Mutating an antibody against an Enterococcus RidA family protein

The starting design is an antibody Fv that lies across helices and loops of the target, a RidA family protein from Enterococcus. Its heavy chain meets the C-terminal tail and nearby loops, while its light chain rests mainly along a helix. All structures and effects described here come from computational prediction and may not reflect real binding.

Target sequence: MKPFSSYRILGDSVHVSGQLPMNSKGEVDNTLSVYEQVIAELRQIEAVATELSVGKNQIIKTNVFITDLEKLSEVNKAYLDFFPEIRPARSAFGVTSLVGNVAVEIDAIIDLKKVKEES

Starting design: VH: EVQLQESGPGLVQPSQSLSITCTVSGFSLTRYGIHWVRQSPGKGLEWLGVIYGDGRKYYNAAFISRLSISKDNSKSQVFFKMNSLQTNDTAIYFCVRVNYWTEAFAYWGQGTLVTVSA VL: DVLMTQTPLSLPVSLGDQASISCRSSQTKAEIFGPFYVEWYLQKPGQSPKLLIYKNKFRASGVPDRFSGSGSGTDFTLKISRVEAADLGVYYCFQNQFYPYTFGGGTKLEIK

Modelled complex:
């Protein structure tokens, strides 16, 4: 039983709990590189968006919590690869440690409101 | 209305270079990337590469030594260049844009046939 | 590279039949990176491919509900509940989550 929700909805805004890098069995994998951890977590956030019938371009904000800010370049590479067109607003923070001894945790806000396509 | 149209040479001799221009309308090249896909009898559909709105490029490793993609945002044109063509490069070449919502390849040009023959 | 293997290569049918086309991915890292998504396209002679299904199961706009997609992990299926003449052509599965993006080899849906 988790002591928090996977996400909560306020109006058209979805507030997604911090993601840890999970394998297909739902187990945390802290052996992944920083790049791989970021990709796994962004795909998990995308899966939430997909469940709610929106896509990656509706992920409007993320916070990145990282234990080693010197590896921020790996985070940046993952973001450019995952969000090649529209990218979320982002804050990045150095932290002492993260659950499961992972290198990176990412939360998000997803916008459910369907507006005109950006030109 | 989103539109893409390829313009290419039709016939190219072996060892020569291929240049194709994709002219787009209804959207900005600073916002959307353009992917290149070809279709040949031997290999079917092959993704060749992409140039994104910010100018970043990704090439299929099988073609990276001879492929160059560039663009002119103000002219709404993307330029595809491939060197050292051989007969197995005969294919229909497409430029493609994703749909904003689905991110799938929803907008295709009509394609341009390129025949490589002596 | 992620190999997308389609079966069958040719699928002869009678009009009104159900058709089923399989796509299998060779990817080994999707187990770590969340759901693996495929798309399905139909290409008719002389035309560009047209999107049918995205993210495994969602129909693109204008696609009839006789088309359905399913599957997860490495195995994906496109089904057509009642084949019509307009459905004849070559079907491709496609992945765009790992560079280089890759298509399946195609399945030709044709009349017996």
């Amino acid at each position: 039983m988790k002591p928090f929700s996977s996400y909560r909805i306020l109006g058209d805004s979805v507030h997604v709990s911090g993601q840890l890098p999970m394998n297909s069995k739902g187990e945390v994998d802290n052996t992944l590189s920083v790049y791989e951890q970021v990709i796994a977590e962004l795909r998990q956030i995308e899966a939430v968006a997909t469940e709610l019938s929106v896509g990656k371009n509706q992920i409007i904000k993320t916070n990145v919590f990282i234990t080693d800010l010197e590896k921020l370049s790996e985070v940046n590479k993952a973001y450019l690869d995952f969000f090649p067109e529209i990218r979320p607003a982002r804050s990045a923070f150095g932290v002492t440690s993260l659950v499961g001894n992972v290198a990176v945790e990412i939360d998000a806000i997803i916008d459910l409101k369907k507006v005109k396509e950006e030109s | 209305e989103v539109q893409l149209q390829e313009s290419g040479p039709g016939l190219v001799q072996p060892s020569q270079s291929l240049s194709i221009t994709c002219t787009v309308s209804g959207f900005s090249l600073t916002r959307y990337g353009i992917h290149w896909v070809r279709q040949s009898p031997g290999k079917g559909l092959e993704w060749l590469g992409v140039i994104y709105g910010d100018g970043r490029k990704y090439y299929n490793a099988a073609f990276i030594s001879r492929l160059s993609i560039s663009k002119d945002n103000s002219k709404s044109q993307v330029f595809f260049k491939m060197n050292s063509l051989q007969t197995n490069d005969t294919a229909i070449y497409f430029c493609v844009r994703v749909n904003y919502w689905t991110e799938a390849f929803a907008y295709w040009g009509q394609g341009t046939l390129v025949t490589v023959s002596a | 590279d992620v190999l997308m293997t389609q079966t069958p290569l040719s699928l002869p049918v009678s009009l009104g039949d159900q058709a089923s086309i399989s796509c299998r991915s060779s990817q080994t890292k999707a187990e770590i990176f969340g759901p693996f998504y495929v798309e399905w396209y139909l290409q008719k002679p002389g035309q560009s491919p047209k999107l049918l299904i995205y993210k495994n199961k969602f129909r693109a706009s204008g696609v009839p509900d006789r088309f359905s997609g399913s599957g997860s992990g490495t195995d994906f299926t496109l089904k057509i509940s009642r084949v019509e003449a307009a459905d004849l052509g070559v079907y491709y599965c496609f992945q765009n989550q790992f560079y280089p993006y890759t298509f399946g080899g195609g399945t030709k849906l044709e009349i017996k």

Residues are numbered sequentially along each chain, not by an antibody convention. Each step mutates the incumbent, the best design so far, and is judged against it.

The first step is light-chain Lys55His, in CDR-L2. The lysine forms a salt bridge with target Glu46 and a hydrogen bond with target Thr50. Compared with the incumbent, the mutant shows a large loss of predicted affinity. Histidine hydrogen-bonds to both partners, but it is mostly uncharged and the salt bridge disappears, suggesting that charge is what matters here.

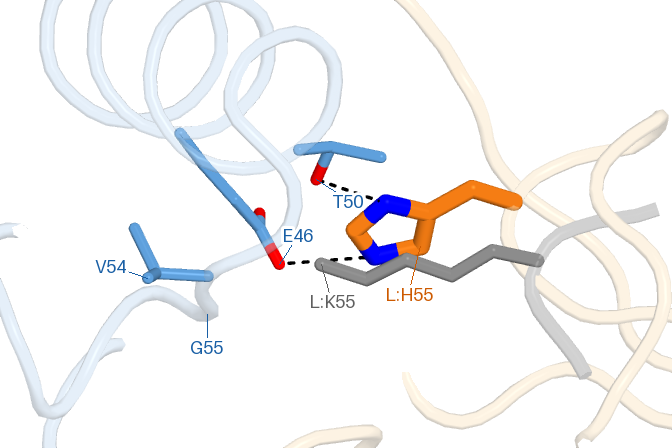
Light-chain Lys55His near target Glu46 and Thr50, with the old side chain gray, the new one orange and target residues blue. Throughout, dashed lines are the polar contacts of just the one model drawn; the description keeps to bonds found in a majority of the models.

The next step combines heavy-chain Tyr100Leu/Glu103Asp with light-chain Lys29Leu. In CDR-H3, Tyr100 lies against target Asn57, Ile86 and Glu117, and Glu103 against target Lys56; Lys29 has no stable partner. Together they produce no net change in predicted binding. Leu100 settles against target Glu85 and Ile86, while Asp103 adds a hydrogen bond to target Asn57 but remains near the like-charged Glu46. Opposing effects could be cancelling.

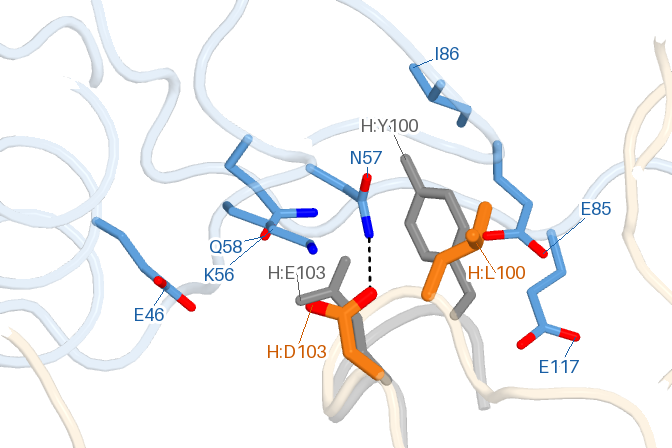
Heavy-chain Tyr100Leu/Glu103Asp among target Glu46, Lys56, Asn57, Glu85, Ile86 and Glu117.

Light-chain Phe33Trp enlarges a CDR-L1 ring that rests on target Glu36 and Ile39. In its presence, modelled binding appears unaffected. Tryptophan keeps those contacts and also reaches target Arg43, so the site seems to accept a larger ring without rewarding it.

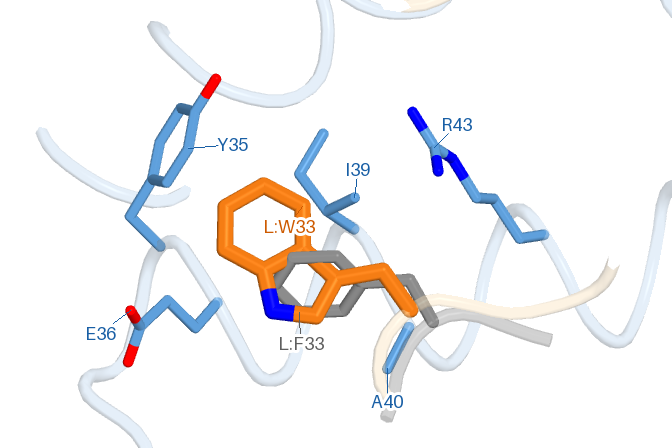
Light-chain Phe33Trp beside target Glu36, Ile39 and Arg43.

Light-chain Tyr37Leu replaces a CDR-L1 residue that only grazes target Glu46, Ala47 and Thr50. The mutant shows lower predicted affinity than the incumbent. Leucine makes no lasting contact, and neighboring light-chain Pro35 loses target Ala47. The tyrosine may help hold its loop against the helix.

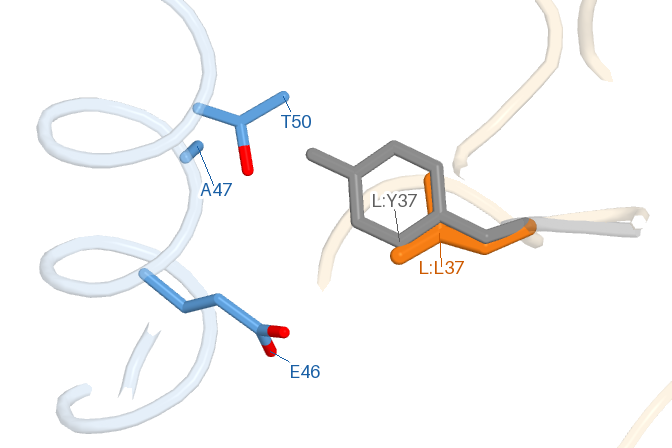
Light-chain Tyr37Leu facing target Glu46, Ala47 and Thr50.

In CDR-L3, light-chain Gln97Tyr changes a residue that leans on target Arg43 and hydrogen-bonds to it through its own backbone. The mutation produces no net change in computed binding. Tyrosine keeps the packing without the hydrogen bond, which suggests that bond is dispensable.

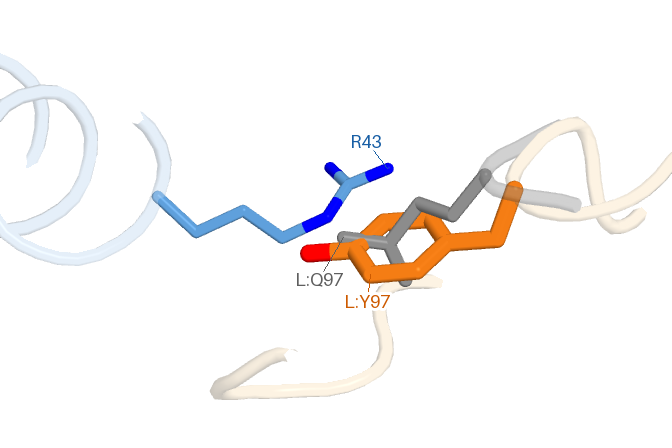
Light-chain Gln97Tyr next to target Arg43.

Further along that loop, light-chain Tyr99Arg replaces a ring that just brushes target Asp81. With arginine present, predicted binding appears enhanced. A salt bridge to Asp81 forms, probably turning a marginal contact into a useful charge pair. This design becomes the incumbent.

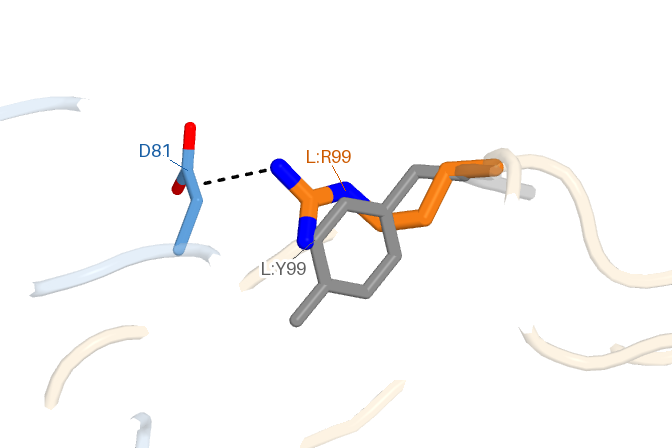
Light-chain Tyr99Arg next to target Asp81.

Heavy-chain Tyr100Leu now comes alone, again removing the ring from target Asn57, Ile86 and Glu117. Relative to the incumbent, the mutant shows a gain in predicted affinity. Leucine retains the backbone hydrogen bond to target Asn57 and nestles against target Glu85 and Ile86, where a compact hydrophobic side chain may fit better. Its earlier companions may have masked this benefit, though the background also differed. Leu100 is carried forward with light-chain Arg99.

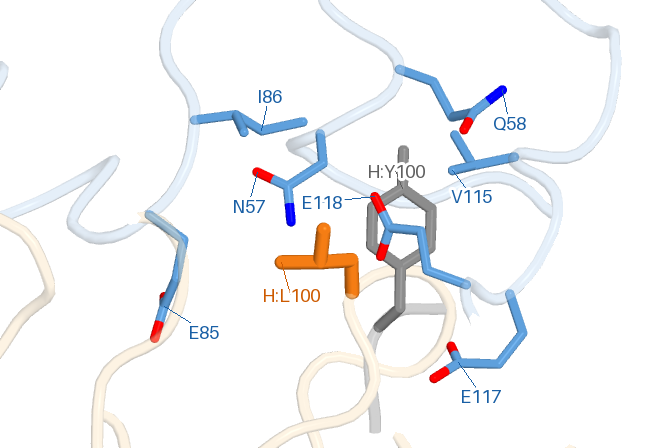
Heavy-chain Tyr100Leu among target Asn57, Glu85, Ile86 and Glu117.

Heavy-chain Gly33Lys adds a side chain in CDR-H1, where the backbone hydrogen-bonds to target Glu85. It produces a large loss in modelled binding. Lysine forms a salt bridge with Glu85, but the backbone bond goes, as does the contact between heavy-chain Tyr52 and that glutamate. Crowding probably outweighs the new charge pair.

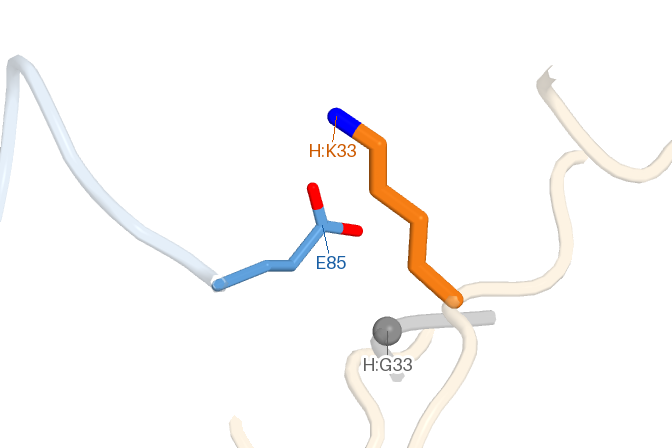
Heavy-chain Gly33Lys beside target Glu85.

Light-chain Ala30Leu/Ile32Phe/Gln97Trp adds bulk in CDR-L1 and CDR-L3. The Ala30 backbone bonds to target Ser24, Ile32 touches target Glu36, Ile39 and Ala40, and Gln97 now lacks a stable contact. With these mutations, predicted binding appears diminished. Phe32 gains target Leu32 and Trp97 meets target Arg43, but the Ser24 bond is lost and light-chain Phe33 loses its hold on target Met22, Arg43 and Gln44. The bulk may displace CDR-L1, though no single mutation can be blamed.

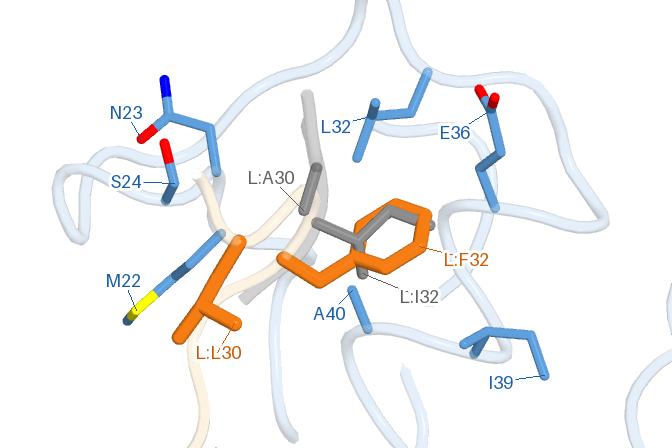
Light-chain Ala30Leu/Ile32Phe near target Ser24, Leu32, Glu36, Ile39 and Ala40.

Heavy-chain Tyr58His alters a CDR-H2 residue that hydrogen-bonds to target Asp81. Against the incumbent, the mutant shows essentially no change in predicted affinity. Histidine scarcely reaches the aspartate, so the bond seems expendable, perhaps because light-chain Arg99 also engages that residue.

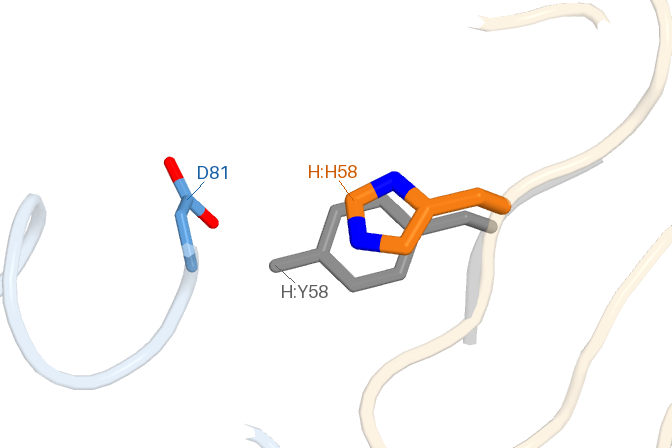
Heavy-chain Tyr58His near target Asp81.

Heavy-chain Arg56Ile, also in CDR-H2, removes an arginine that hydrogen-bonds to the backbone of target Leu80 and Pro84 while sitting near the like-charged target Arg87. It produces a loss in computed binding. Isoleucine finds no stable partner. Heavy-chain Asp54 regains a salt bridge to Arg87, but this apparently cannot replace the backbone bonds.

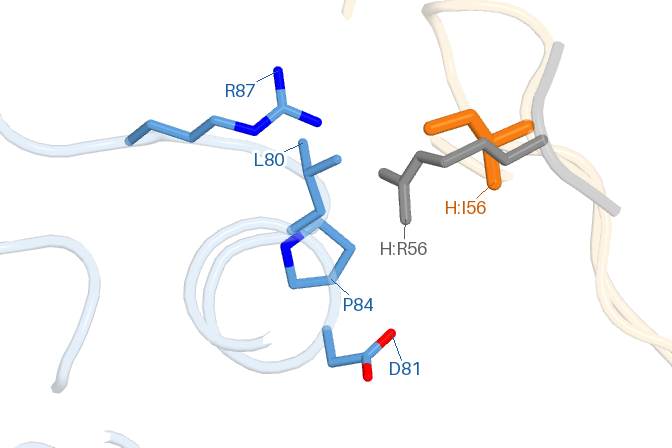
Heavy-chain Arg56Ile near target Leu80, Pro84 and Arg87.

Heavy-chain Arg56Leu replaces the same arginine with a differently branched side chain. In its presence, predicted binding also appears diminished. Leucine only skims target Leu80, and the Asp54 salt bridge again returns. Both results suggest that this position needs a long hydrogen-bond donor to reach the target's carbonyls.

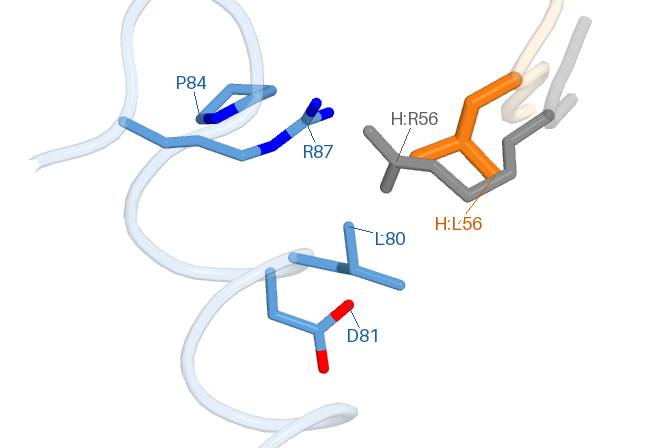
Heavy-chain Arg56Leu near target Leu80, Pro84 and Arg87.

Next comes heavy-chain Tyr52Met/Arg97His/Leu100Thr. Tyr52 covers target Pro84 and Glu85, Arg97 pairs with target Glu117, and Leu100 contacts target Glu85 and Ile86. The mutant shows far lower predicted affinity than the incumbent. Met52 keeps only Pro84, His97 loses the salt bridge, and Thr100 shifts toward target Asn57 and Glu117. The lost charge pair is a plausible cause, but the effects cannot be separated.

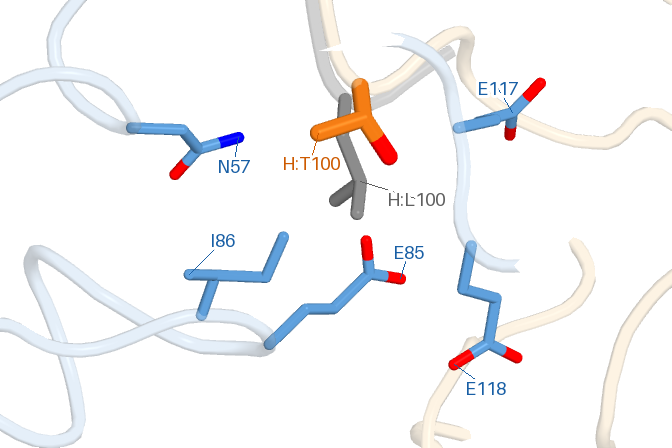
Heavy-chain Leu100Thr among target Asn57, Glu85, Ile86 and Glu117.

Heavy-chain Glu103Trp replaces an acid that sits near target Glu46 and hydrogen-bonds to the backbone of target Lys56. It produces a loss in modelled binding. Tryptophan removes the like-charge pairing and spreads over target Lys56, Pro84 and Glu85, but gives up the hydrogen bond. A smaller polar residue seems to suit this spot better.

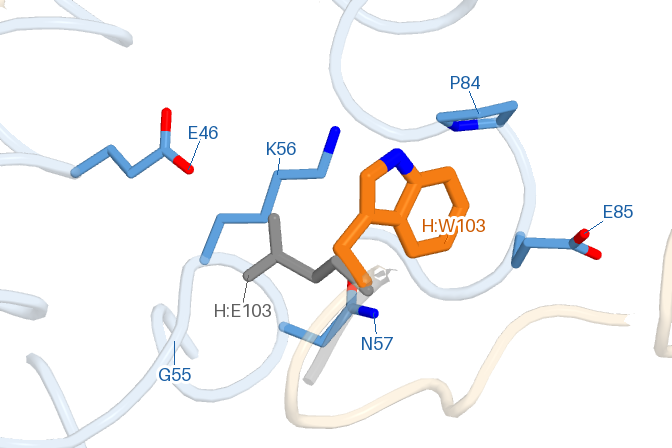
Heavy-chain Glu103Trp among target Glu46, Lys56, Pro84 and Glu85.

In heavy-chain Lys57Leu/Val98Ala/Trp101Asn, the lysine has no steady partner, the valine grazes target Glu85, and the tryptophan lies on target Gln58 and Lys114. With these mutations, predicted binding appears enhanced. Leu57 and Ala98 remain peripheral, while Asn101 touches target Lys114 and hydrogen-bonds to the backbone of target Val115. Heavy-chain Val2, Phe27 and Arg31 also gain contacts with the tail. A closer fit there may explain the gain, though no mutation is isolated. All three join the incumbent.

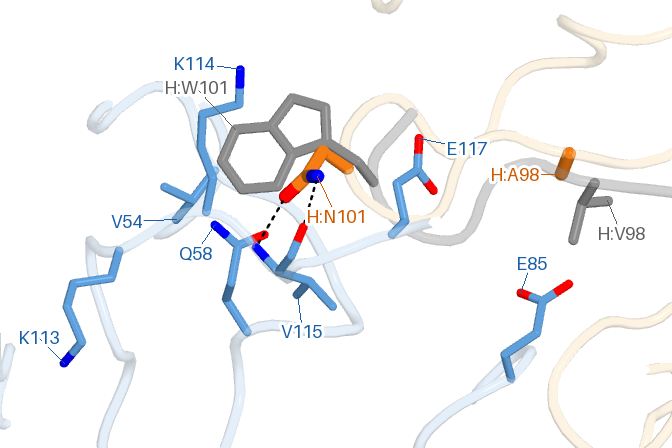
Heavy-chain Val98Ala/Trp101Asn near target Gln58, Glu85, Lys114 and Val115.

Heavy-chain Asn101Gly is then combined with light-chain Ile32Phe/Arg99Tyr. Asn101 holds target Lys114 and Val115, Ile32 now only brushes target Ser24 and Arg43, and Arg99 bonds to the backbone of target Asp81. The mutant shows a large loss of predicted affinity relative to the incumbent. It cannot be placed reliably on the target, so no contacts explain the result, although undoing the earlier Tyr99Arg gain may contribute.

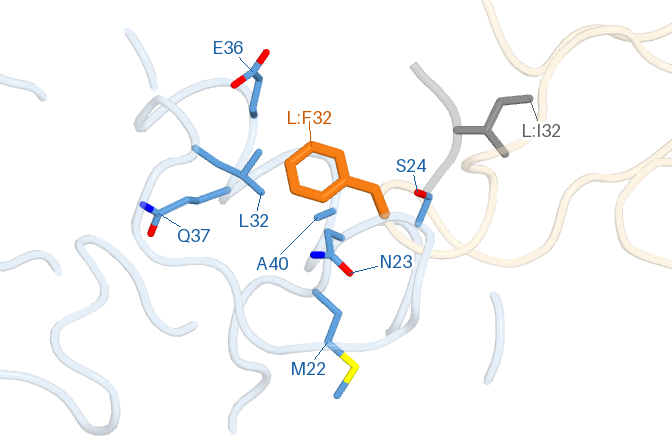
Light-chain Ile32Phe, overlaid on the earlier design's pose, near target Ser24, Leu32, Glu36 and Ala40.

The best design overall carries heavy-chain Lys57Leu/Val98Ala/Tyr100Leu/Trp101Asn and light-chain Tyr99Arg. It is predicted to bind far better than the starting design, with a confidently modelled interface.

Final design: VH: EVQLQESGPGLVQPSQSLSITCTVSGFSLTRYGIHWVRQSPGKGLEWLGVIYGDGRLYYNAAFISRLSISKDNSKSQVFFKMNSLQTNDTAIYFCVRANLNTEAFAYWGQGTLVTVSA VL: DVLMTQTPLSLPVSLGDQASISCRSSQTKAEIFGPFYVEWYLQKPGQSPKLLIYKNKFRASGVPDRFSGSGSGTDFTLKISRVEAADLGVYYCFQNQFRPYTFGGGTKLEIK

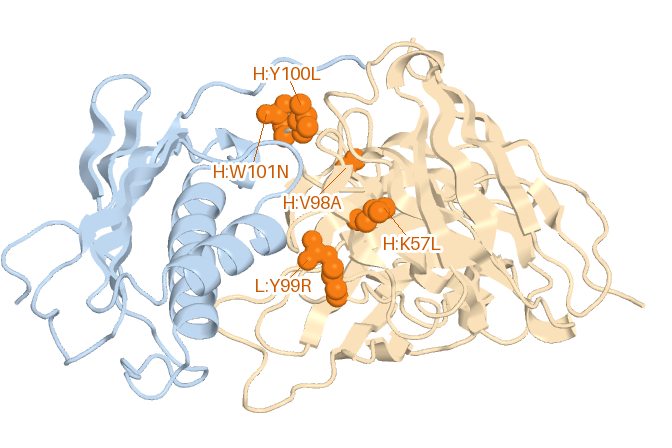
The final complex, with the target pale blue, the antibody pale orange and side chains that differ from the start as orange spheres.

Against this target, the predictions favor positive side chains that reach its acidic residues: light-chain Lys55 at target Glu46, light-chain Arg99 at target Asp81 and, less certainly, heavy-chain Arg97 at target Glu117. They also favor hydrogen bonds to the target's backbone, from heavy-chain Arg56 near target Leu80 and Pro84, from heavy-chain Glu103 at target Lys56 and possibly from heavy-chain Asn101 at target Val115. Leucine is preferred to tyrosine at heavy-chain 100, while light-chain 37 does better keeping its tyrosine. Light-chain 33 and 97 and heavy-chain 58 tolerate the substitutions tried.

The predictions argue against crowding heavy-chain Gly33 even for a salt bridge, adding several bulky residues to the light-chain loops at once, and trading the polar bonds of heavy-chain Arg56 or Glu103 for hydrophobic side chains.